A histidine sits on a strand of this target, a monooxygenase from Pseudonocardia, flanked by a threonine and a tyrosine. Our 67-residue minibinder is modelled with one of its own strands alongside it.

Target sequence: MTSTQKPQFGAATASSNMCGVTLMNNQIGYIVADILRGKEGVTVEEFPSMIRVDAKNVLIFDFDEITDIVGSEFDQTDFEEIMSTHYGRMVHFDDRTMLFANPEDAAEYIDFDLRPVD

Starting binder: GSPYFDLEVFLRVMELMGELDRSEVKRVAFKKKSKSGRIYVEVEDKDGRYNNFSMKKEDYRRLAALL

Structure prediction before any mutation:
């Protein structure tokens, strides 16, 4: 028996071409959010307890770009630390992580089978 | 498997965050990931599209306690 308040966001989840993350609202999270805010199709909304980053079709976390601005090494471990939630198909590379709204787009960039694993 | 995570609670949290519309969900299941600090969920919507969601286990625990 908790809050029944329904949040309102700009994107419908059904049939939408959106993907995104919620980032921690710390120094690194704000830096990453600021880098992404300048990218086409990306919206950033800051809340008291989190940062929402939503993108049309694809969202790219370029670790070299983030490292340059942070001033110290930023890798996959650091990224996973600041990412609270995600929605979309996430693909990991050595130097970046990509998040796709559509699984078909992700298939062009991944080395593994997209078939269900169980 | 992880019996400590409730699929309905996960969906409720994601719905409250506006990242999931439960009215469009046809099928949903936990995805098993070895030695992961995250909960992964796959959703099939009514159009037959699959999408993936995740949440840090510690954030699940904190948010679930508020429901």
């Amino acid at each position: 028996m908790t809050s029944t308040q329904k949040p309102q966001f700009g994107a419908a989840t059904a049939s939408s071409n959106m993907c995104g993350v919620t980032l921690m609202n710390n120094q690194i999270g704000y830096i990453v959010a600021d880098i992404l805010r300048g990218k086409e199709g990306v919206t950033v909304e800051e809340f008291p307890s989190m940062i929402r980053v939503d993108a049309k079709n694809v969202l790219i976390f370029d670790f070299d770009e983030i490292t340059d601005i942070v001033g110290s090494e930023f890798d996959q471990t650091d990224f996973e630390e600041i990412m609270s939630t995600h929605y979309g198909r996430m693909v990991h590379f050595d130097d970046r992580t990509m998040l796709f709204a559509n699984p078909e787009d992700a298939a062009e960039y991944i080395d593994f089978d997209l078939r269900p694993v169980d | 498997g992880s019996p400590y995570f409730d699929l309905e609670v996960f969906l409720r949290v994601m719905e409250l965050m506006g990242e999931l519309d439960r009215s469009e969900v046809k099928r949903v299941a936990f995805k098993k990931k070895s030695k992961s600090g995250r909960i992964y969920v796959e959703v099939e919507d009514k159009d037959g599209r699959y999408n993936n969601f995740s949440m840090k286990k510690e954030d699940y625990r904190r948010l679930a306690a508020l429901l």

All structures and binding effects here are model predictions, and experiments might tell a different story. Each mutant is compared with the working design, the best so far, and replacements always refer to the binder.

Problem: What follows from M17L in the first helix, D21P in the next loop and F53Y in the third strand?

Solution: The mutant is computed to be strongly unfavorable, with no reliable pose. Binder Met17 had rested on target Thr22 and Thr85, and Phe53 on target Tyr87. The replacements there are conservative, and the contacts do not explain the result.

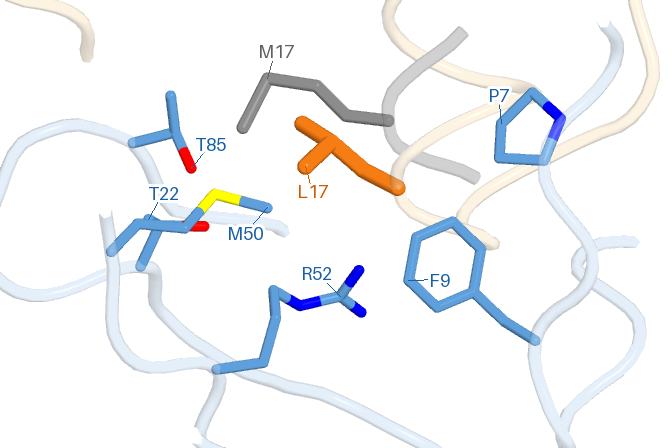
M17L, overlaid on the earlier pose near target Thr22, Arg52 and Thr85, with the old side chain gray, the new orange and target residues blue. Here and below, any dashes link polar atoms that lie close in one sampled model; the description keeps to bonds found in a majority of the models.

Problem: How does the binder take L20N, K31R and K56R?

Solution: The computed effect is very unfavorable, and the pose becomes uncertain. Only loop residue Lys56 had steady contacts, including a hydrogen bond to the target's Glu81 backbone. Arginine keeps the charge, but its broader tip may fit differently.

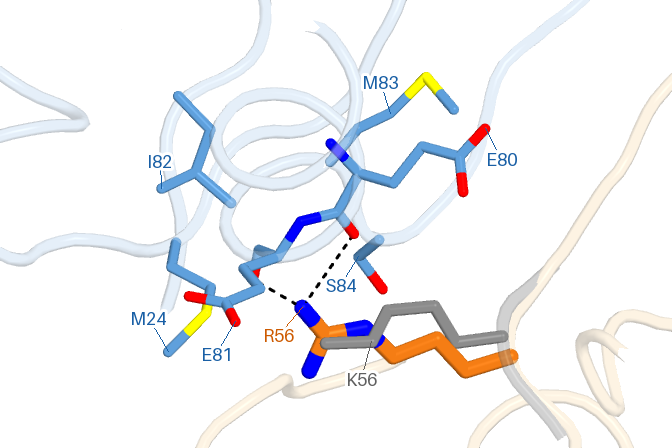
K56R near target Glu81, Met83 and Ser84.

Problem: What about E19M in the loop, with D45F and N52F on the strands?

Solution: This combination is computed to be favorable and becomes the working design. Binder Met19 gives up glutamate's hydrogen bonds and salt bridge but lies against target Arg52, Thr85 and Tyr87. Binder Phe52 keeps the backbone bond to target Gly88 and adds packing on Arg89, Pro103 and Pro116, while Phe45 makes no lasting contact. Added nonpolar burial plausibly outweighs the lost polar bonds, though no replacement is isolated.

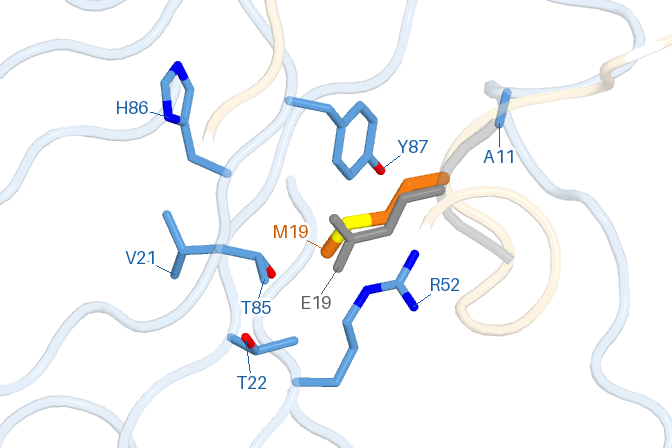
E19M among target Thr22, Arg52, Thr85 and Tyr87.

Problem: Suppose we make Y50K, F53Y and K56L?

Solution: The prediction is strongly unfavorable, and the binder cannot be placed with confidence. Its Tyr50 had covered target Pro103, a surface well suited to a ring, and leucine at 56 has no amine for the target's Glu81 backbone. Either loss could matter.

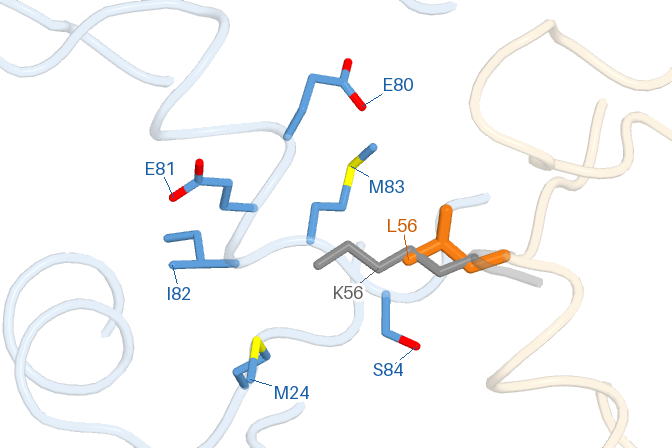
K56L near target Glu81 and Ser84.

Problem: What do the strand replacements Y40I, Y50M and F52P do?

Solution: They are computed to be highly unfavorable, leaving no dependable pose. Three binder rings disappear together. Proline also lacks the backbone NH used in strand pairing, so it probably disrupts the link to target Gly88.

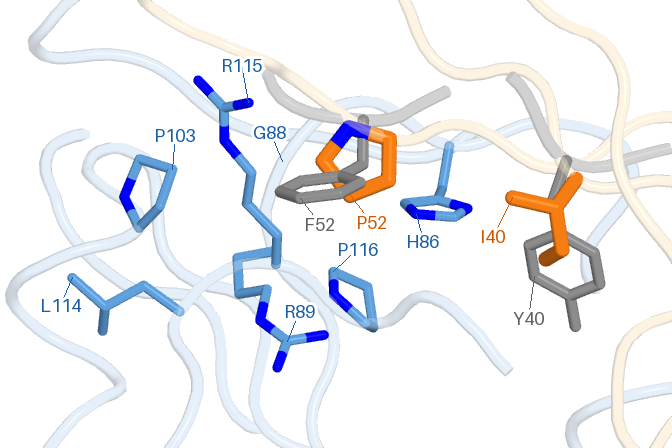
F52P and Y40I, overlaid on the earlier pose near target His86, Gly88 and Pro103.

Problem: And Y50E with M55F, at opposite ends of the third strand?

Solution: By computation, the pair is strongly unfavorable. Binder Phe55 still meets target Thr85, but Glu50 only grazes Pro103, and in the shifted pose binder Phe52 loses both target prolines. A carboxylate is likely a poor cover for this nonpolar patch.

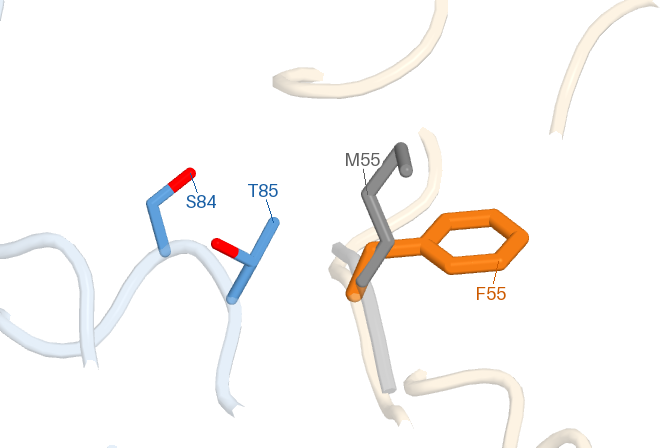
M55F beside target Ser84 and Thr85.

Problem: How do Y50M, F52Y and F53T fare on that strand?

Solution: Again the computed outcome is very unfavorable. The binder moves, its Met50 scarcely reaches target Pro103, and its Tyr52 keeps Gly88 and Arg89 but leaves the prolines. Binder Thr53 trades packing on target Tyr87 for a hydrogen bond to the His86 backbone, which apparently cannot repay the lost ring contacts.

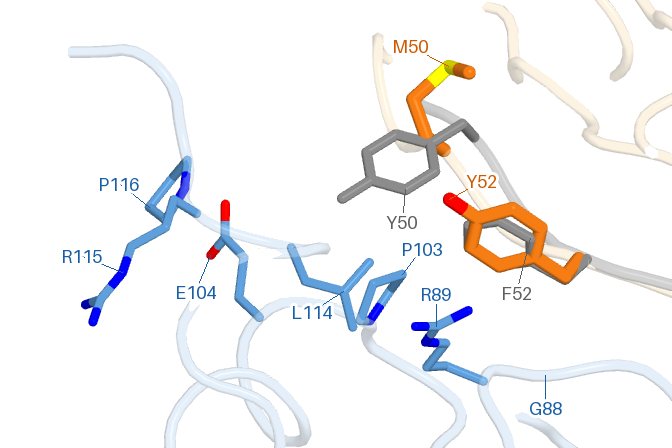
F52Y and Y50M near target Gly88, Arg89 and Pro103.

Problem: What happens with L20F, R38L and K56R?

Solution: A large unfavorable change is computed, and no convincing pose emerges. Arg38, on the binder's second strand, had formed a salt bridge with target Glu80 and hydrogen bonds to the backbones of Glu80, Met83 and Ser84. Leucine's side chain can supply none of these.

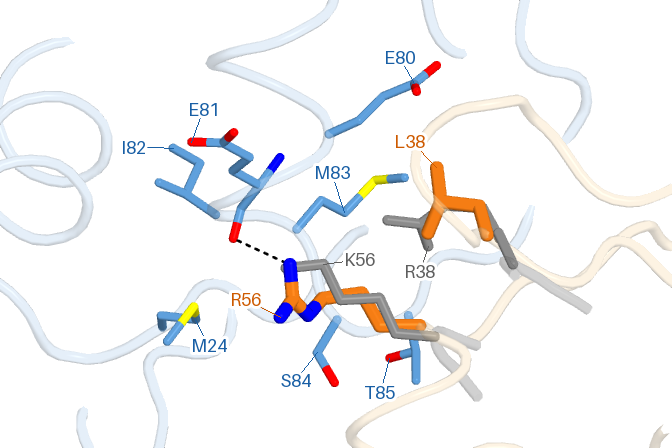
K56R and R38L near target Glu80, Met83 and Ser84.

Problem: Where do L20T and F52I lead?

Solution: The mutant is computed to be unfavorable. Binder Ile52 retains target Gly88 and Arg89 but misses Pro103 and Pro116, suggesting that greasiness without a ring's reach is insufficient. As the pose shifts, Thr20 brushes target Thr13 and new hydrogen bonds form to the target's Thr13 and Ser16 backbones, without making up the difference.

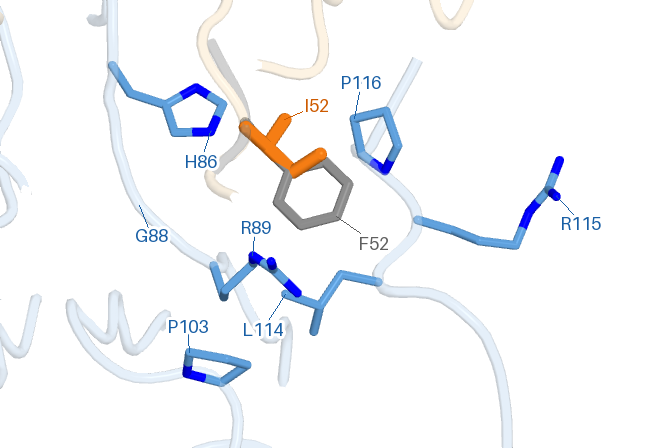
F52I near target Arg89, Pro103 and Pro116.

Problem: What should we expect of L20Y and S54L?

Solution: These are computed to be sharply unfavorable, and the pose is no longer trustworthy. Binder Ser54 had engaged target His86 through both backbone and side chain. Leucine removes the hydroxyl and may crowd the histidine, though L20Y could also contribute.

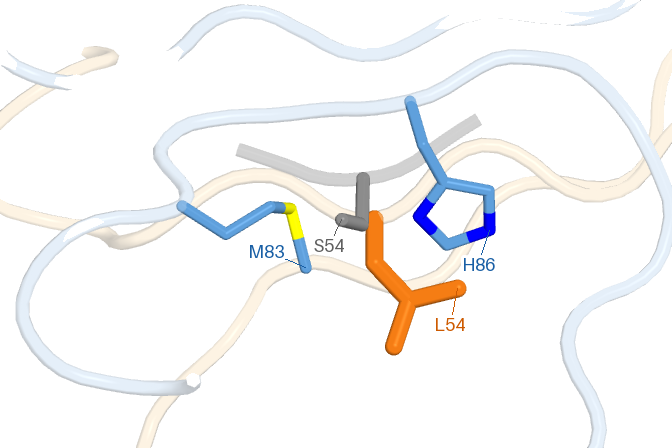
S54L beside target Met83 and His86.

Problem: How does the design respond to R38W, R49S and F52H?

Solution: The computed response is strongly unfavorable, with no settled placement. Tryptophan cannot form a salt bridge with target Glu80, serine may fall short of target Ser16, and histidine offers the prolines a smaller, more polar ring. We cannot apportion the damage.

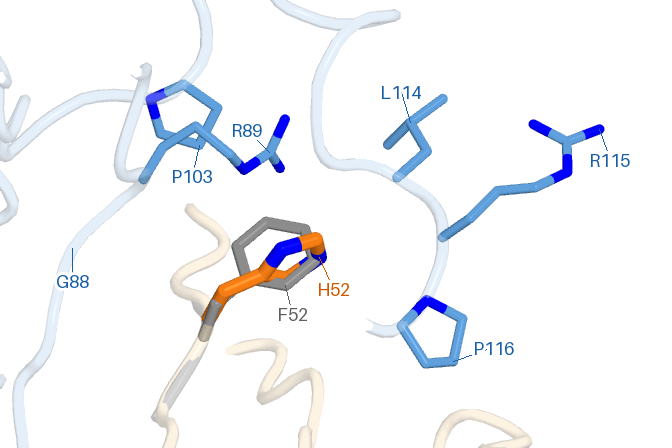
F52H near target Arg89, Pro103 and Pro116.

Problem: What of L20Q, R38P and E42A?

Solution: This set is computed to be very unfavorable and yields no credible pose. It removes the charges behind the salt bridges from binder Arg38 to target Glu80 and from binder Glu42 to target Arg115. Proline may also distort the second strand.

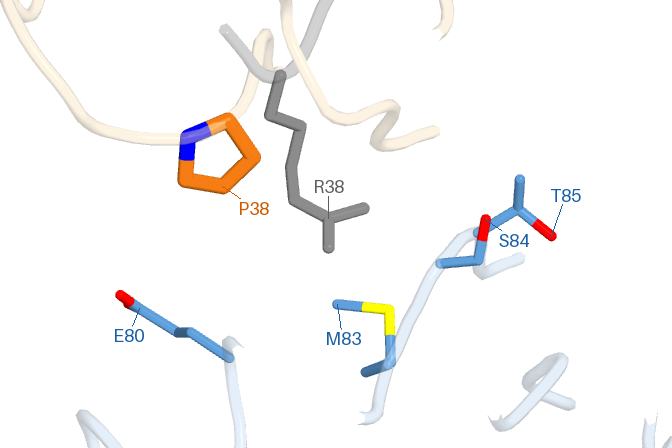
R38P near target Glu80, Met83 and Ser84.

Problem: What if M17L and D21P return, this time as a pair?

Solution: They are computed to be favorable, and both enter the working design. The pose adjusts, and binder Leu17 releases target Thr22 while keeping Met50, Thr85 and a backbone bond to Arg52. Pro21 has no steady partner but might stiffen the binder's loop. The contacts show no obvious gain, and the first mutant differed in both its background and F53Y.

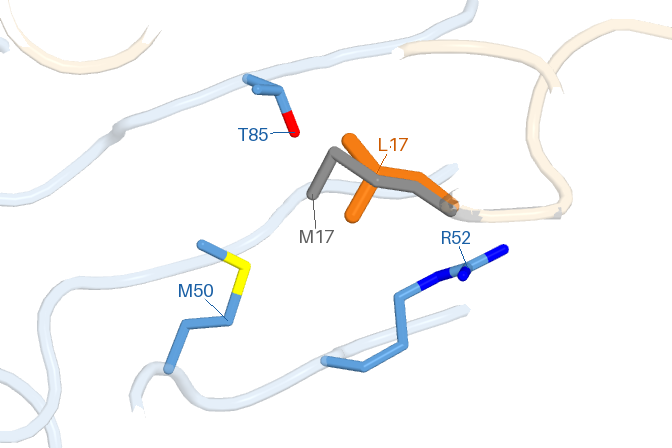
M17L near target Met50, Arg52 and Thr85, with the old binder overlaid on the new pose.

Problem: What comes of F53Y with the helix replacements V13A and D59V?

Solution: The computed result is favorable, so all three are carried forward. The pose shifts, with binder Tyr53 still against target Tyr87 and Ala13 making no steady contact. Val59 loses aspartate's hydrogen bond to target Ser84 but keeps the packing, perhaps sparing the cost of burying a charge. F53Y is thus tolerated here, despite appearing in two unfavorable mutants.

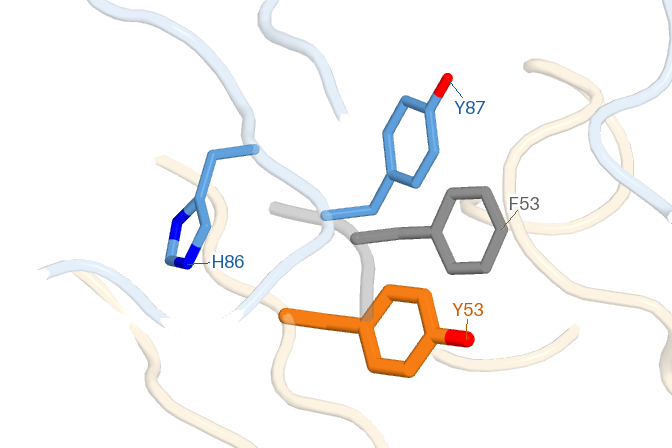
F53Y beside target His86 and Tyr87.

Problem: How do V9T, K56L and R62E compare?

Solution: Together they are computed to be unfavorable. In an altered pose, binder Leu56 holds on to target Ser84 but loses the hydrogen bond to the Glu81 backbone. That is a plausible cause, although the other replacements, which lack steady target contacts, could affect the binder's helices.

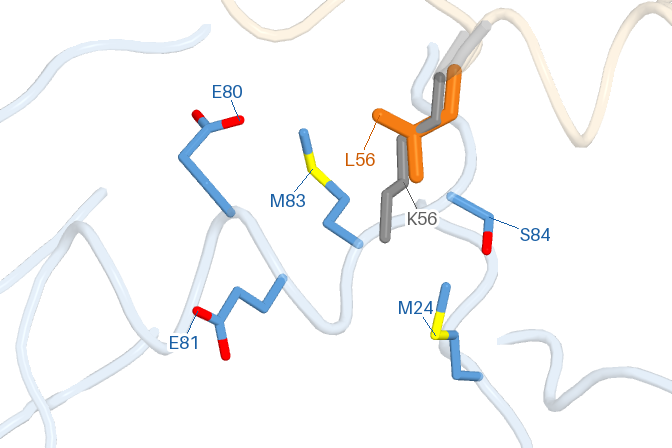
K56L near target Glu81, Met83 and Ser84.

Problem: What is the effect of R38Y, K56R and V59H?

Solution: It is computed to be strongly unfavorable. The binder shifts, His59 stays on target Ser84, and Arg56 adds hydrogen bonds to the target's Glu80 and Met83 backbones. Tyr38, however, forfeits the Glu80 salt bridge and the bond to Ser84. Extra hydrogen bonds nearby seem unable to replace the arginine at 38.

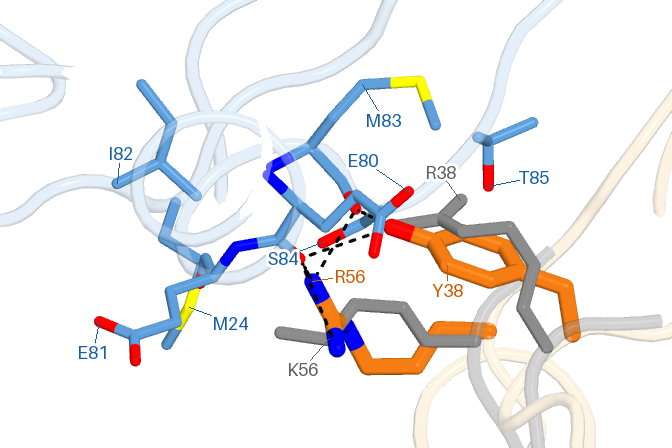
K56R and R38Y near target Glu80, Met83 and Ser84.

The best design overall carries V13A, M17L, E19M, D21P, D45F, N52F, F53Y and D59V. It is computed to be far more favorable than the start, with a confidently modelled interface.

Final binder: GSPYFDLEVFLRAMELLGMLPRSEVKRVAFKKKSKSGRIYVEVEFKDGRYNFYSMKKEVYRRLAALL

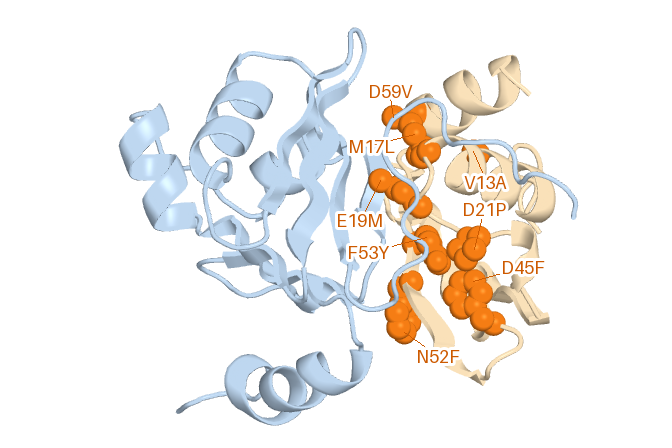
The final complex, with the target pale blue, the binder pale orange and side chains that differ from the start as orange spheres.

What does this target want? The predictions favor a binder whose positions 52, 54 and 56 pair by backbone bonds with target Gly88, His86 and Ser84. Along that strand they favor binder Tyr50 and Phe52 over target Pro103, a ring at 53 against Tyr87, and small, polar Ser54 beside His86. Binder Arg38 and Lys56 supply positive, hydrogen-bonding side chains near target Glu80 and Glu81. Nonpolar binder Leu17, Met19, Met55 and Val59 suit the surface formed by target Met50, Arg52, Ser84, Thr85 and Tyr87.

The predictions argue against proline in the binder's strands, bulk at 54, and giving up Arg38, Tyr50, Phe52 or Lys56, even for close relatives. Every mutant altering binder Leu20 is also unfavorable, although it has no steady target contact. Because replacements always come in groups, these preferences remain inferences.